The target is an HPt domain-containing protein, possibly just one domain of it: MAEDSTSREAFNPARLLDIFDGDTPAIRQVIDETITLMRDILAKLAVGTEAARPQCRALVHELKGLSGNVGADQLHALSQEIEARLRDPSRDFSSCGCAELDEPYSRFLAGVERYLASGVSL

The starting binder is a nanobody (VHH) of 124 residues: QVQLQESGGGLEQAGDSLRLSCAASGLNPDDPGAGWFRQAPGKEREFVAYIFSYNGLAYYTNSVKGRFTISRDNAKNTVYLQMNSLKPEDTAVYYCARSSEDEYYLSVDGERYWGQGTQVTVSS

Predicted complex (target, then binder):
Amino acid sequence: MAEDSTSREAFNPARLLDIFDGDTPAIRQVIDETITLMRDILAKLAVGTEAARPQCRALVHELKGLSGNVGADQLHALSQEIEARLRDPSRDFSSCGCAELDEPYSRFLAGVERYLASGVSL
Amino acid sequence: QVQLQESGGGLEQAGDSLRLSCAASGLNPDDPGAGWFRQAPGKEREFVAYIFSYNGLAYYTNSVKGRFTISRDNAKNTVYLQMNSLKPEDTAVYYCARSSEDEYYLSVDGERYWGQGTQVTVSS
Repeated sequence: MAEDSTSREAFNPARLLDIFDGDTPAIRQVIDETITLMRDILAKLAVGTEAARPQCRALVHELKGLSGNVGADQLHALSQEIEARLRDPSRDFSSCGCAELDEPYSRFLAGVERYLASGVSL
Repeated sequence: QVQLQESGGGLEQAGDSLRLSCAASGLNPDDPGAGWFRQAPGKEREFVAYIFSYNGLAYYTNSVKGRFTISRDNAKNTVYLQMNSLKPEDTAVYYCARSSEDEYYLSVDGERYWGQGTQVTVSS
């Protein structure tokens, strides 16, 4: 049964809180560095082609890992799906949906901004 | 089935160096990551260092930045904490923690495993 994408969290801070025992400076550093890495990955995917499929597959795999580590559950789920599509030789690169990653990424950024701006202690 | 064994603790003087080791069995070396935590007498456990296995990036609590380095040896399924310029406030029991899953995030219900701890004591 396909899971409704709106039931997943755009940003779930619980994983980082558990990993770092609520150490706010470490959590902020992880978030900042992760966003920098994600932005770079998405920029490279935006210019990806069939000729660069293996490189794009590796980039999506990395995005999946980053997303899982920081609680970007929507982005993680779609990254996993796109990685599988890129591994399927019967699908053209253009049909794998790399551009679809922009929406859950934007939702993740908005979730992080709301979380940090709330002043909620981590 | 999962076993973590810390070693390398001891009594040191301020300014000394010490390396802690955490050998794991029953865990996949591609687990999400590993960390070091510490608990001083009468205090809550605190985060010290964490390394994500996926990209090798490491993070530290502020009081140890520039002095401590976390690293991994995947062939030995072992995580290290190199502790330089030790201070009396570093005195604590140091615990290693590892994840058990191929998933890229920990579940809330704790698929995190802990060692028994190793004592580090730093005299002034």

The site is a mostly helical surface, where the target's hydrophobic I19, F20 and V30 lie among acidic residues such as D18, D21, D23 and E33. The nanobody meets it with its framework and its CDR2 and CDR3 loops. Numbering runs sequentially along each chain and follows no antibody scheme. All structures and binding outcomes here come from computation, and none has been measured. Each mutant carries replacements in the binder and is compared with the working design, the best one so far.

What follows from Y to L at position 54 and Y to R at position 105? In CDR2, Y54 hydrogen bonds to target H61 and also touches E62 and G65. In CDR3, Y105 lies against target R15 and G68.

Prediction: The pair is predicted to stabilize the complex and enters the working design. L54 rests on target G65 and L66, while R105 forms a salt bridge with target D73. The hydrophobic contact and charge pairing may outweigh both the lost hydrogen bonds and the nearby positive charge of target R15.

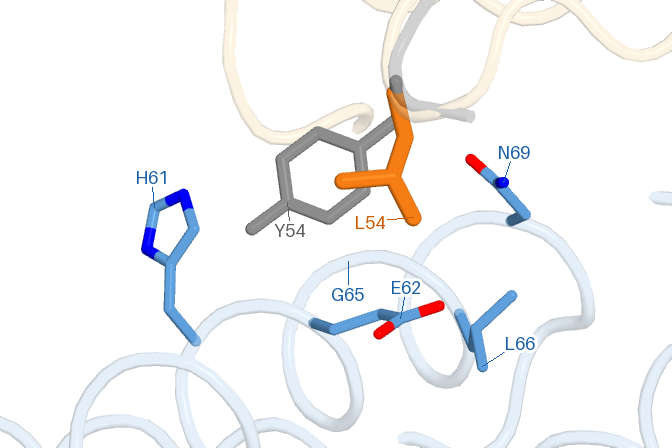
Y to L at position 54, with the old side chain gray, the new one orange and target H61, E62, G65 and L66 blue. Only one of the repeated predictions is pictured each time, with dashes for its possible hydrogen bonds; the text follows the consensus of the predictions, so the two can differ.

How does the complex respond to F to R at position 52 and R to Y at position 105? F52, in CDR2, contacts target I19, F20, V30 and N69, and R105 pairs with target D73.

Prediction: The predicted effect is strongly negative, and no reliable binding arrangement emerges. Placing a charge against a largely hydrophobic patch is probably costly, as is giving up the salt bridge.

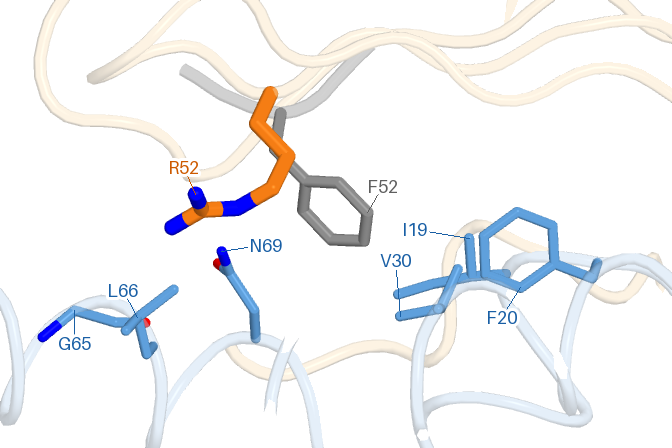
F to R at position 52, overlaid on the earlier pose near target I19, F20, V30 and N69.

What about N to D at position 55 with R to Y at position 112? N55, in CDR2, only grazes target L37 and L66. R112, in CDR3, holds target D18 through a salt bridge and a hydrogen bond to its backbone.

Prediction: This mutant is predicted to destabilize the complex greatly, leaving the binder's placement uncertain. Both replacements make the binder more negative, which may suit this acidic site poorly.

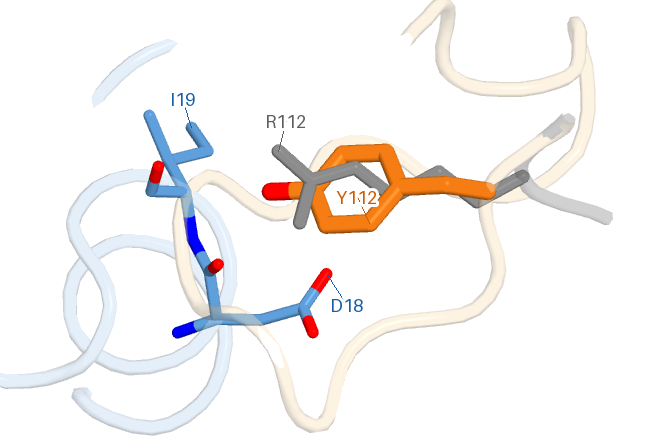
R to Y at position 112, overlaid on the earlier pose beside target D18 and I19.

What comes of Y to R at position 59 and E to L at position 103? Y59, in CDR2, lies across target F20, Q29, V30 and E33, hydrogen bonding to E33. E103, in CDR3, forms a salt bridge with target K64.

Prediction: A large negative effect is predicted, with no dependable structure. Arginine could in principle pair with target E33, but it may not cover the surface as a ring does. Leucine cannot keep the salt bridge.

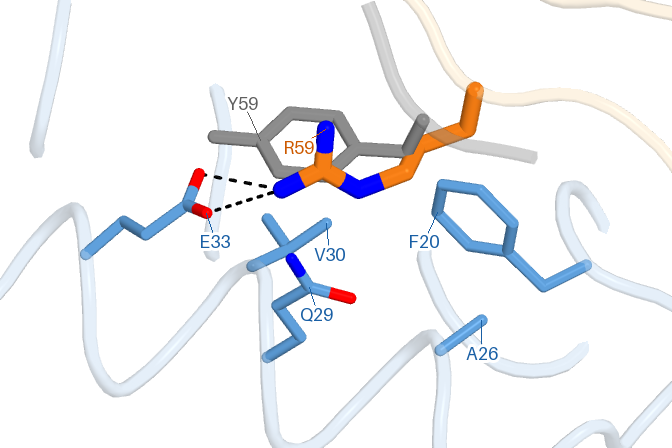
Y to R at position 59, with target F20, Q29, V30 and E33.

How do F to H at position 52 and S to H at position 107 fare? F52 sits on the target's hydrophobic patch, while S107, in CDR3, just brushes target D18.

Prediction: They are predicted to destabilize the complex severely, and the new contacts cannot be assigned. Histidine keeps a ring at position 52, but perhaps one too small and polar for the patch. Added bulk at position 107 may also contribute.

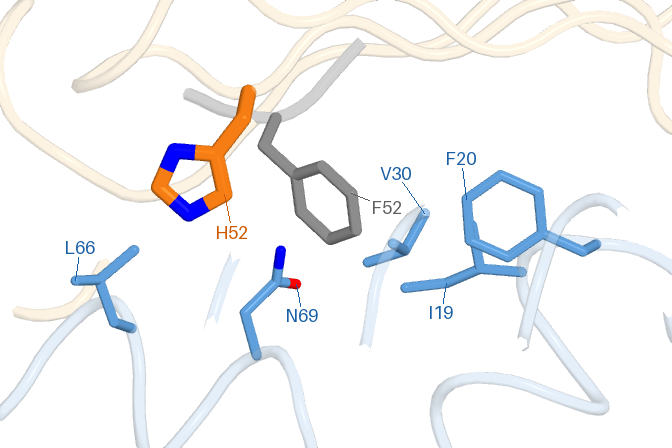
F to H at position 52, with target I19, F20, V30 and N69.

What happens with Y to L at position 50 and V to S at position 108? Y50, in CDR2, leans on target I19 and F20, and V108, in CDR3, touches target R15.

Prediction: The predicted effect is sharply negative, with no settled pose. Leucine is hydrophobic but may lack the ring's reach and flat face, and serine offers less nonpolar surface than valine.

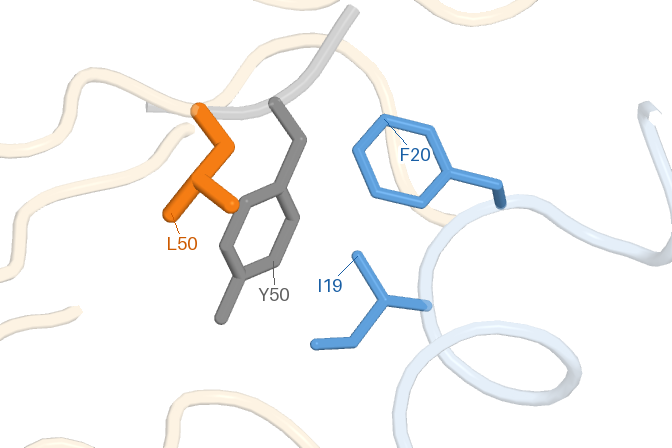
Y to L at position 50, beside target I19 and F20.

What is the effect of E to W at position 103 with R to I at position 112? The old residues form salt bridges with target K64 and D18, respectively.

Prediction: The mutant is predicted to destabilize the complex markedly and cannot be placed with confidence. Neither new side chain is charged, so the loss of those pairings is a plausible cause.

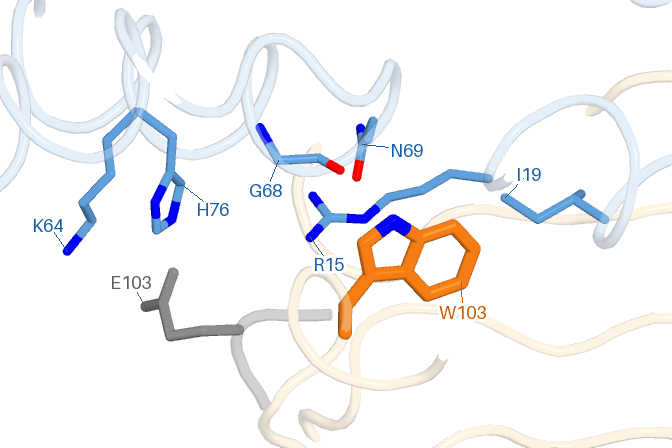
E to W at position 103, overlaid on the earlier pose near target R15, K64, G68 and H76.

Where do L to W at position 54 and R to H at position 112 lead? L54 touches target G65 and L66, and R112 engages target D18.

Prediction: The predicted effect is large and negative, and the pose is unresolved. Tryptophan may crowd the target helix, while histidine, shorter and mostly neutral, is probably a poor substitute for arginine.

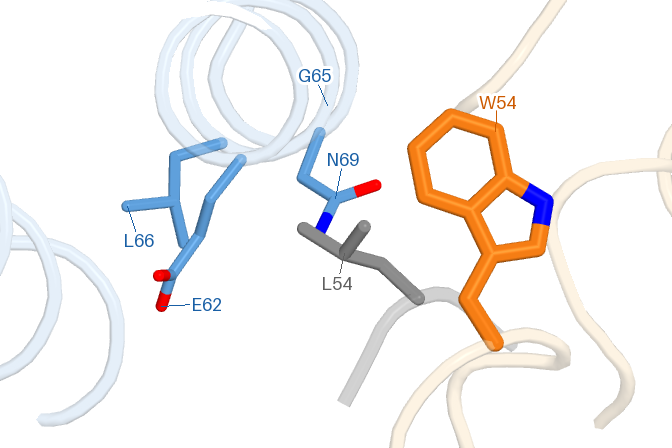
L to W at position 54, overlaid on the earlier pose by target E62, G65, L66 and N69.

What if CDR3 takes R to Y at position 105 and V to W at position 108? R105 pairs with target D73 but lies near the like charge of target R15, which V108 touches.

Prediction: These replacements are predicted to destabilize the complex substantially. Y105 only skims target R15, G68 and N69, while W108 lies against target R15 and D73. The added aromatic surface apparently does not make up for the salt bridge, though either replacement could be responsible.

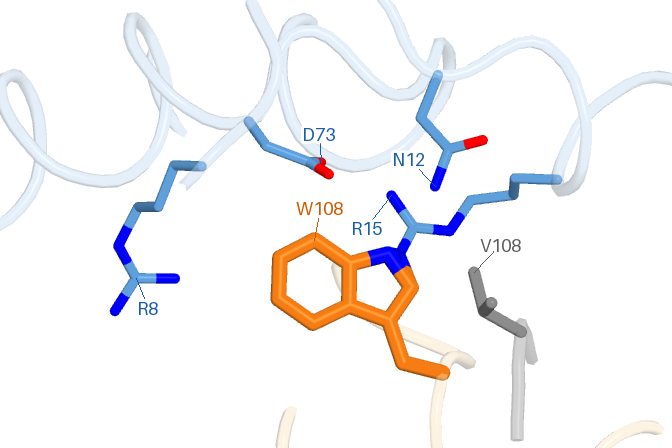
V to W at position 108, with target R8, N12, R15 and D73.

How does a mutant with S to N at position 99 and V to P at position 108 compare? S99, in CDR3, makes no lasting target contact, and V108 rests against target R15.

Prediction: The predicted effect is positive, and both replacements join the working design. Neither new residue touches the target steadily, so their contacts do not explain the gain. Proline restricts the backbone and might favor a useful loop shape.

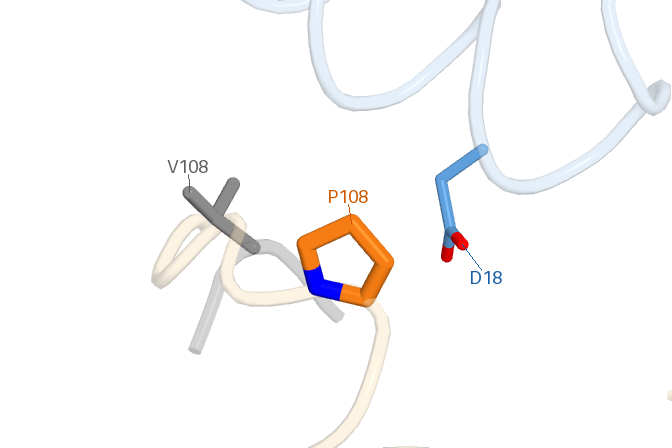
V to P at position 108 near target D18, with the old binder overlaid on the new pose.

What results from Y to T at position 50 and F to G at position 52? In the working design, Y50 covers target I19 and F20, and F52 meets target F20, V30 and N69.

Prediction: The pair is predicted to destabilize the complex greatly, yielding no trustworthy pose. Removing both rings probably strips away much of the packing around target F20.

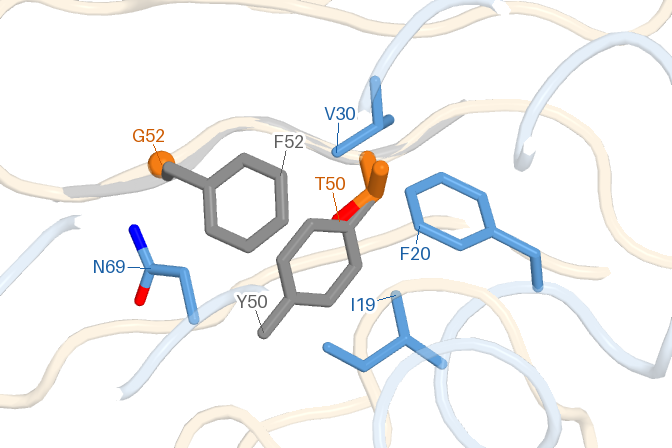
Y to T at position 50 and F to G at position 52, overlaid on the earlier pose with target I19, F20, V30 and N69.

And F to T at position 52 with Y to F at position 59? Both old rings touch target F20 and V30, and Y59 also hydrogen bonds to target E33.

Prediction: A strongly negative effect is predicted, and the binding geometry is uncertain. Threonine likely underfills the space of F52, while phenylalanine at position 59 has no hydroxyl to offer the target glutamate.

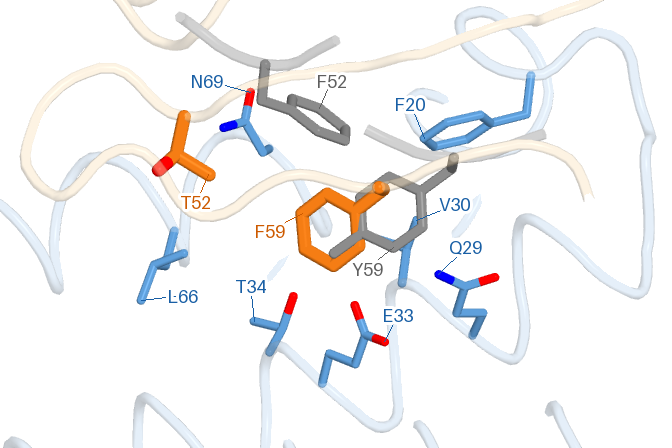
F to T at position 52 and Y to F at position 59, with target F20, V30, E33 and N69.

What do L to M at position 54 and R to Y at position 112 bring? L54 now contacts target E62, G65 and L66. R112 hydrogen bonds to the backbone of target D18 and touches target I19.

Prediction: Together they are predicted to destabilize the complex severely, with no reliable placement. Methionine is a fairly conservative replacement, so suspicion falls on losing the arginine, although this mutant cannot separate the two.

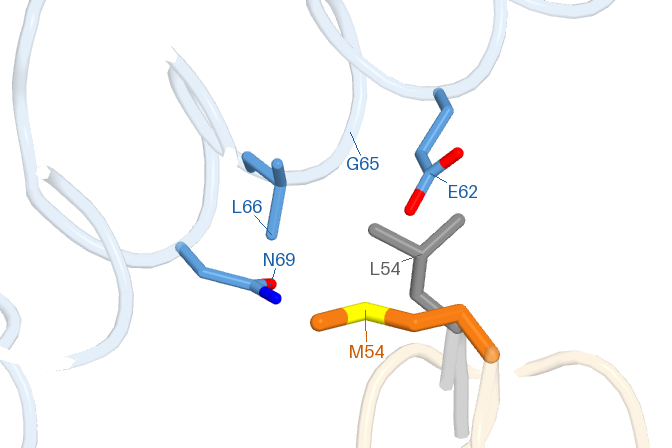
L to M at position 54, overlaid on the earlier pose near target E62, G65, L66 and N69.

How does the binder take E to W at position 103 and R to N at position 112? E103 now has a backbone hydrogen bond with target R15, while R112 reaches target D18 and I19.

Prediction: The predicted effect is heavily negative, and no clear pose is found. Asparagine can hydrogen bond but may be too short to stand in for arginine, and the bulky tryptophan could disturb CDR3.

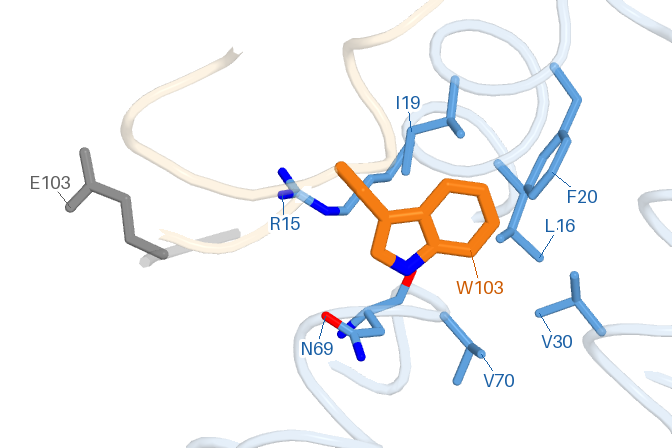
E to W at position 103, overlaid on the earlier pose among target R15, I19, F20 and N69.

What changes with Y to W at position 59 and Y to H at position 104? Y59 spans target F20, Q29, V30 and E33. Y104, in CDR3, now lies against target G68, D73 and H76.

Prediction: This mutant is predicted to destabilize the complex considerably, and its contacts are uncertain. An aromatic ring alone seems insufficient: tryptophan may not reproduce the hydrogen bond to target E33, and histidine offers a smaller face than tyrosine.

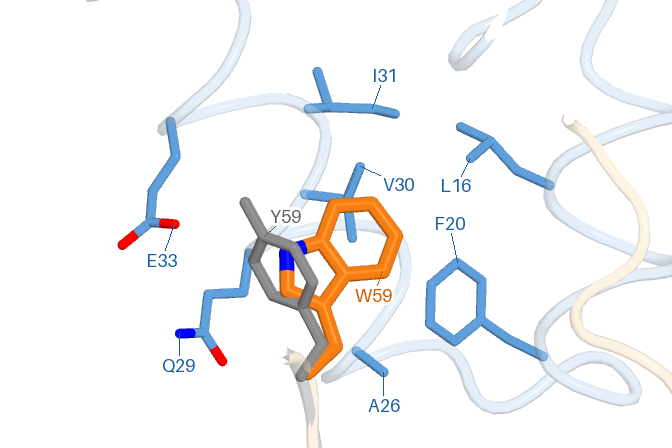
Y to W at position 59, overlaid on the earlier pose with target F20, Q29, V30 and E33.

What about N to S at position 55 together with Y to S at position 104? N55 lightly touches target L37 and L66, and Y104 contacts target G68, D73 and H76.

Prediction: The predicted effect is strongly negative. Neither serine keeps a steady hold on the target, which suggests that these positions give up contact and gain nothing in return.

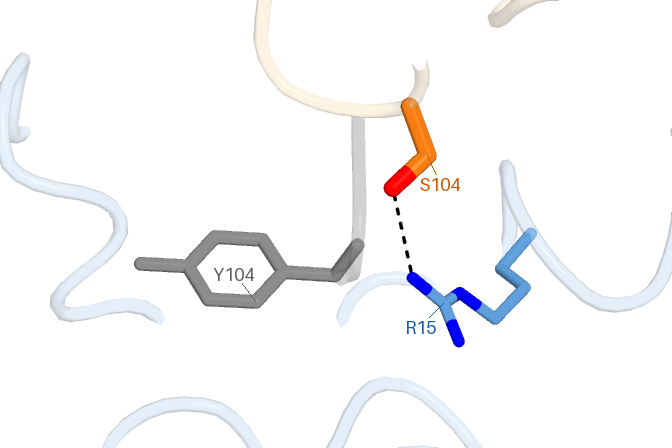
Y to S at position 104 near target R15, with the old binder overlaid on the new pose.

How do N to T at position 28 and Y to G at position 104 turn out? N28, in CDR1, has no consistent target contact, while Y104 rests on target G68, D73 and H76.

Prediction: The mutant is predicted to stabilize the complex and becomes the working design. T28 makes no steady contact either, but G104 forms a backbone hydrogen bond with target H76. Binder R105 gains contact with target G68 and regains its salt bridge to D73, and binder L106 meets target I19 as binder R112 stops packing there. Since serine also removes the ring, smaller size alone is an unlikely explanation. Glycine's backbone freedom may let CDR3 settle differently, though a role for T28 is not excluded.

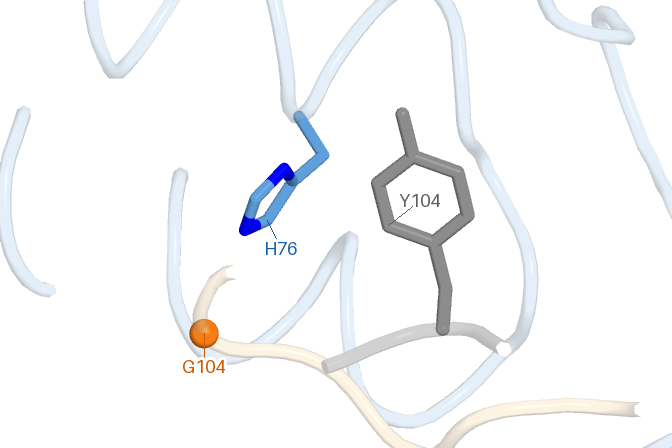
Y to G at position 104 beside target H76, with the old binder overlaid on the new pose.

What follows from Y to F at position 59 and N to S at position 99? Y59 touches target Q29, V30 and E33 and hydrogen bonds to E33, while N99 grazes target I19.

Prediction: A large negative effect is predicted, so the working design stands. F59 still touches target V30 and E33 but lacks the hydrogen bond, and S99 brushes target D18. The binder shifts, and its F37, R45 and G104 lose their links to target I19, D21 and H76, respectively. The tyrosine hydroxyl may help hold the pose, although position 99 could matter too.

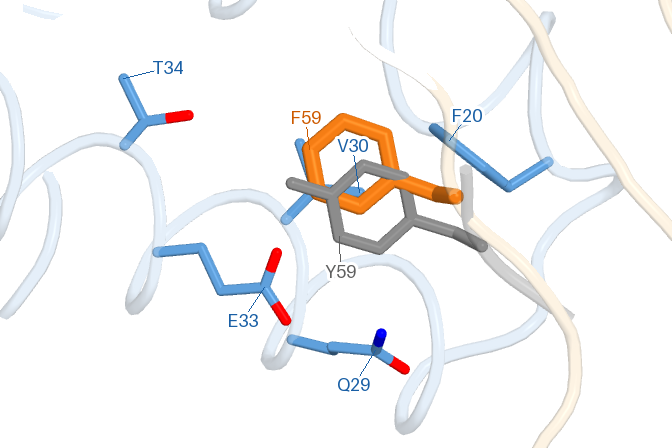
Y to F at position 59, with target F20, Q29, V30 and E33.

The best design overall carries T28, L54, N99, G104, R105 and P108. It is predicted to form a far more stable complex than the starting binder, with a confidently modelled interface. Its sequence is: QVQLQESGGGLEQAGDSLRLSCAASGLTPDDPGAGWFRQAPGKEREFVAYIFSLNGLAYYTNSVKGRFTISRDNAKNTVYLQMNSLKPEDTAVYYCARNSEDEGRLSPDGERYWGQGTQVTVSS

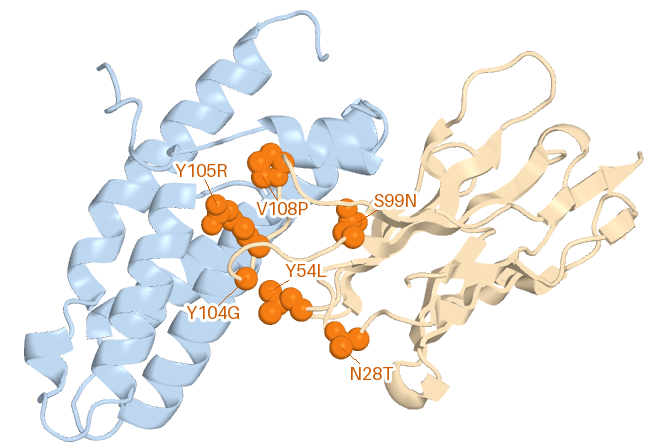
The whole final complex, with the target pale blue, the binder pale orange and side chains that differ from the start as orange spheres.

Against this target, the predictions favor an aromatic core on the binder. Framework F37 and F47 join Y50 and F52 in covering the target's I19, F20 and V30 patch, and Y59 adds a ring and a hydrogen bond to target E33. Leucine at binder position 54 suits the neighboring target G65 and L66.

Around that core, they favor positive and polar side chains. Binder R45 and R112 pair with target D21, and R112 also reaches the backbone of target D18 and I19. Binder R105 pairs with target D73, while framework T61 and K65 hydrogen bond to target D23 and Q29. In CDR3, glycine at 104 and proline at 108 accompany a loop that makes backbone hydrogen bonds with target H76 and sets binder L106 against target I19.

The predictions disfavor shrinking the rings at positions 50 and 52 or adding charge at 52, replacing Y59 even with another aromatic residue, and removing the arginines at 105 and 112. Because every mutant carries two replacements, each preference for a single position remains an inference.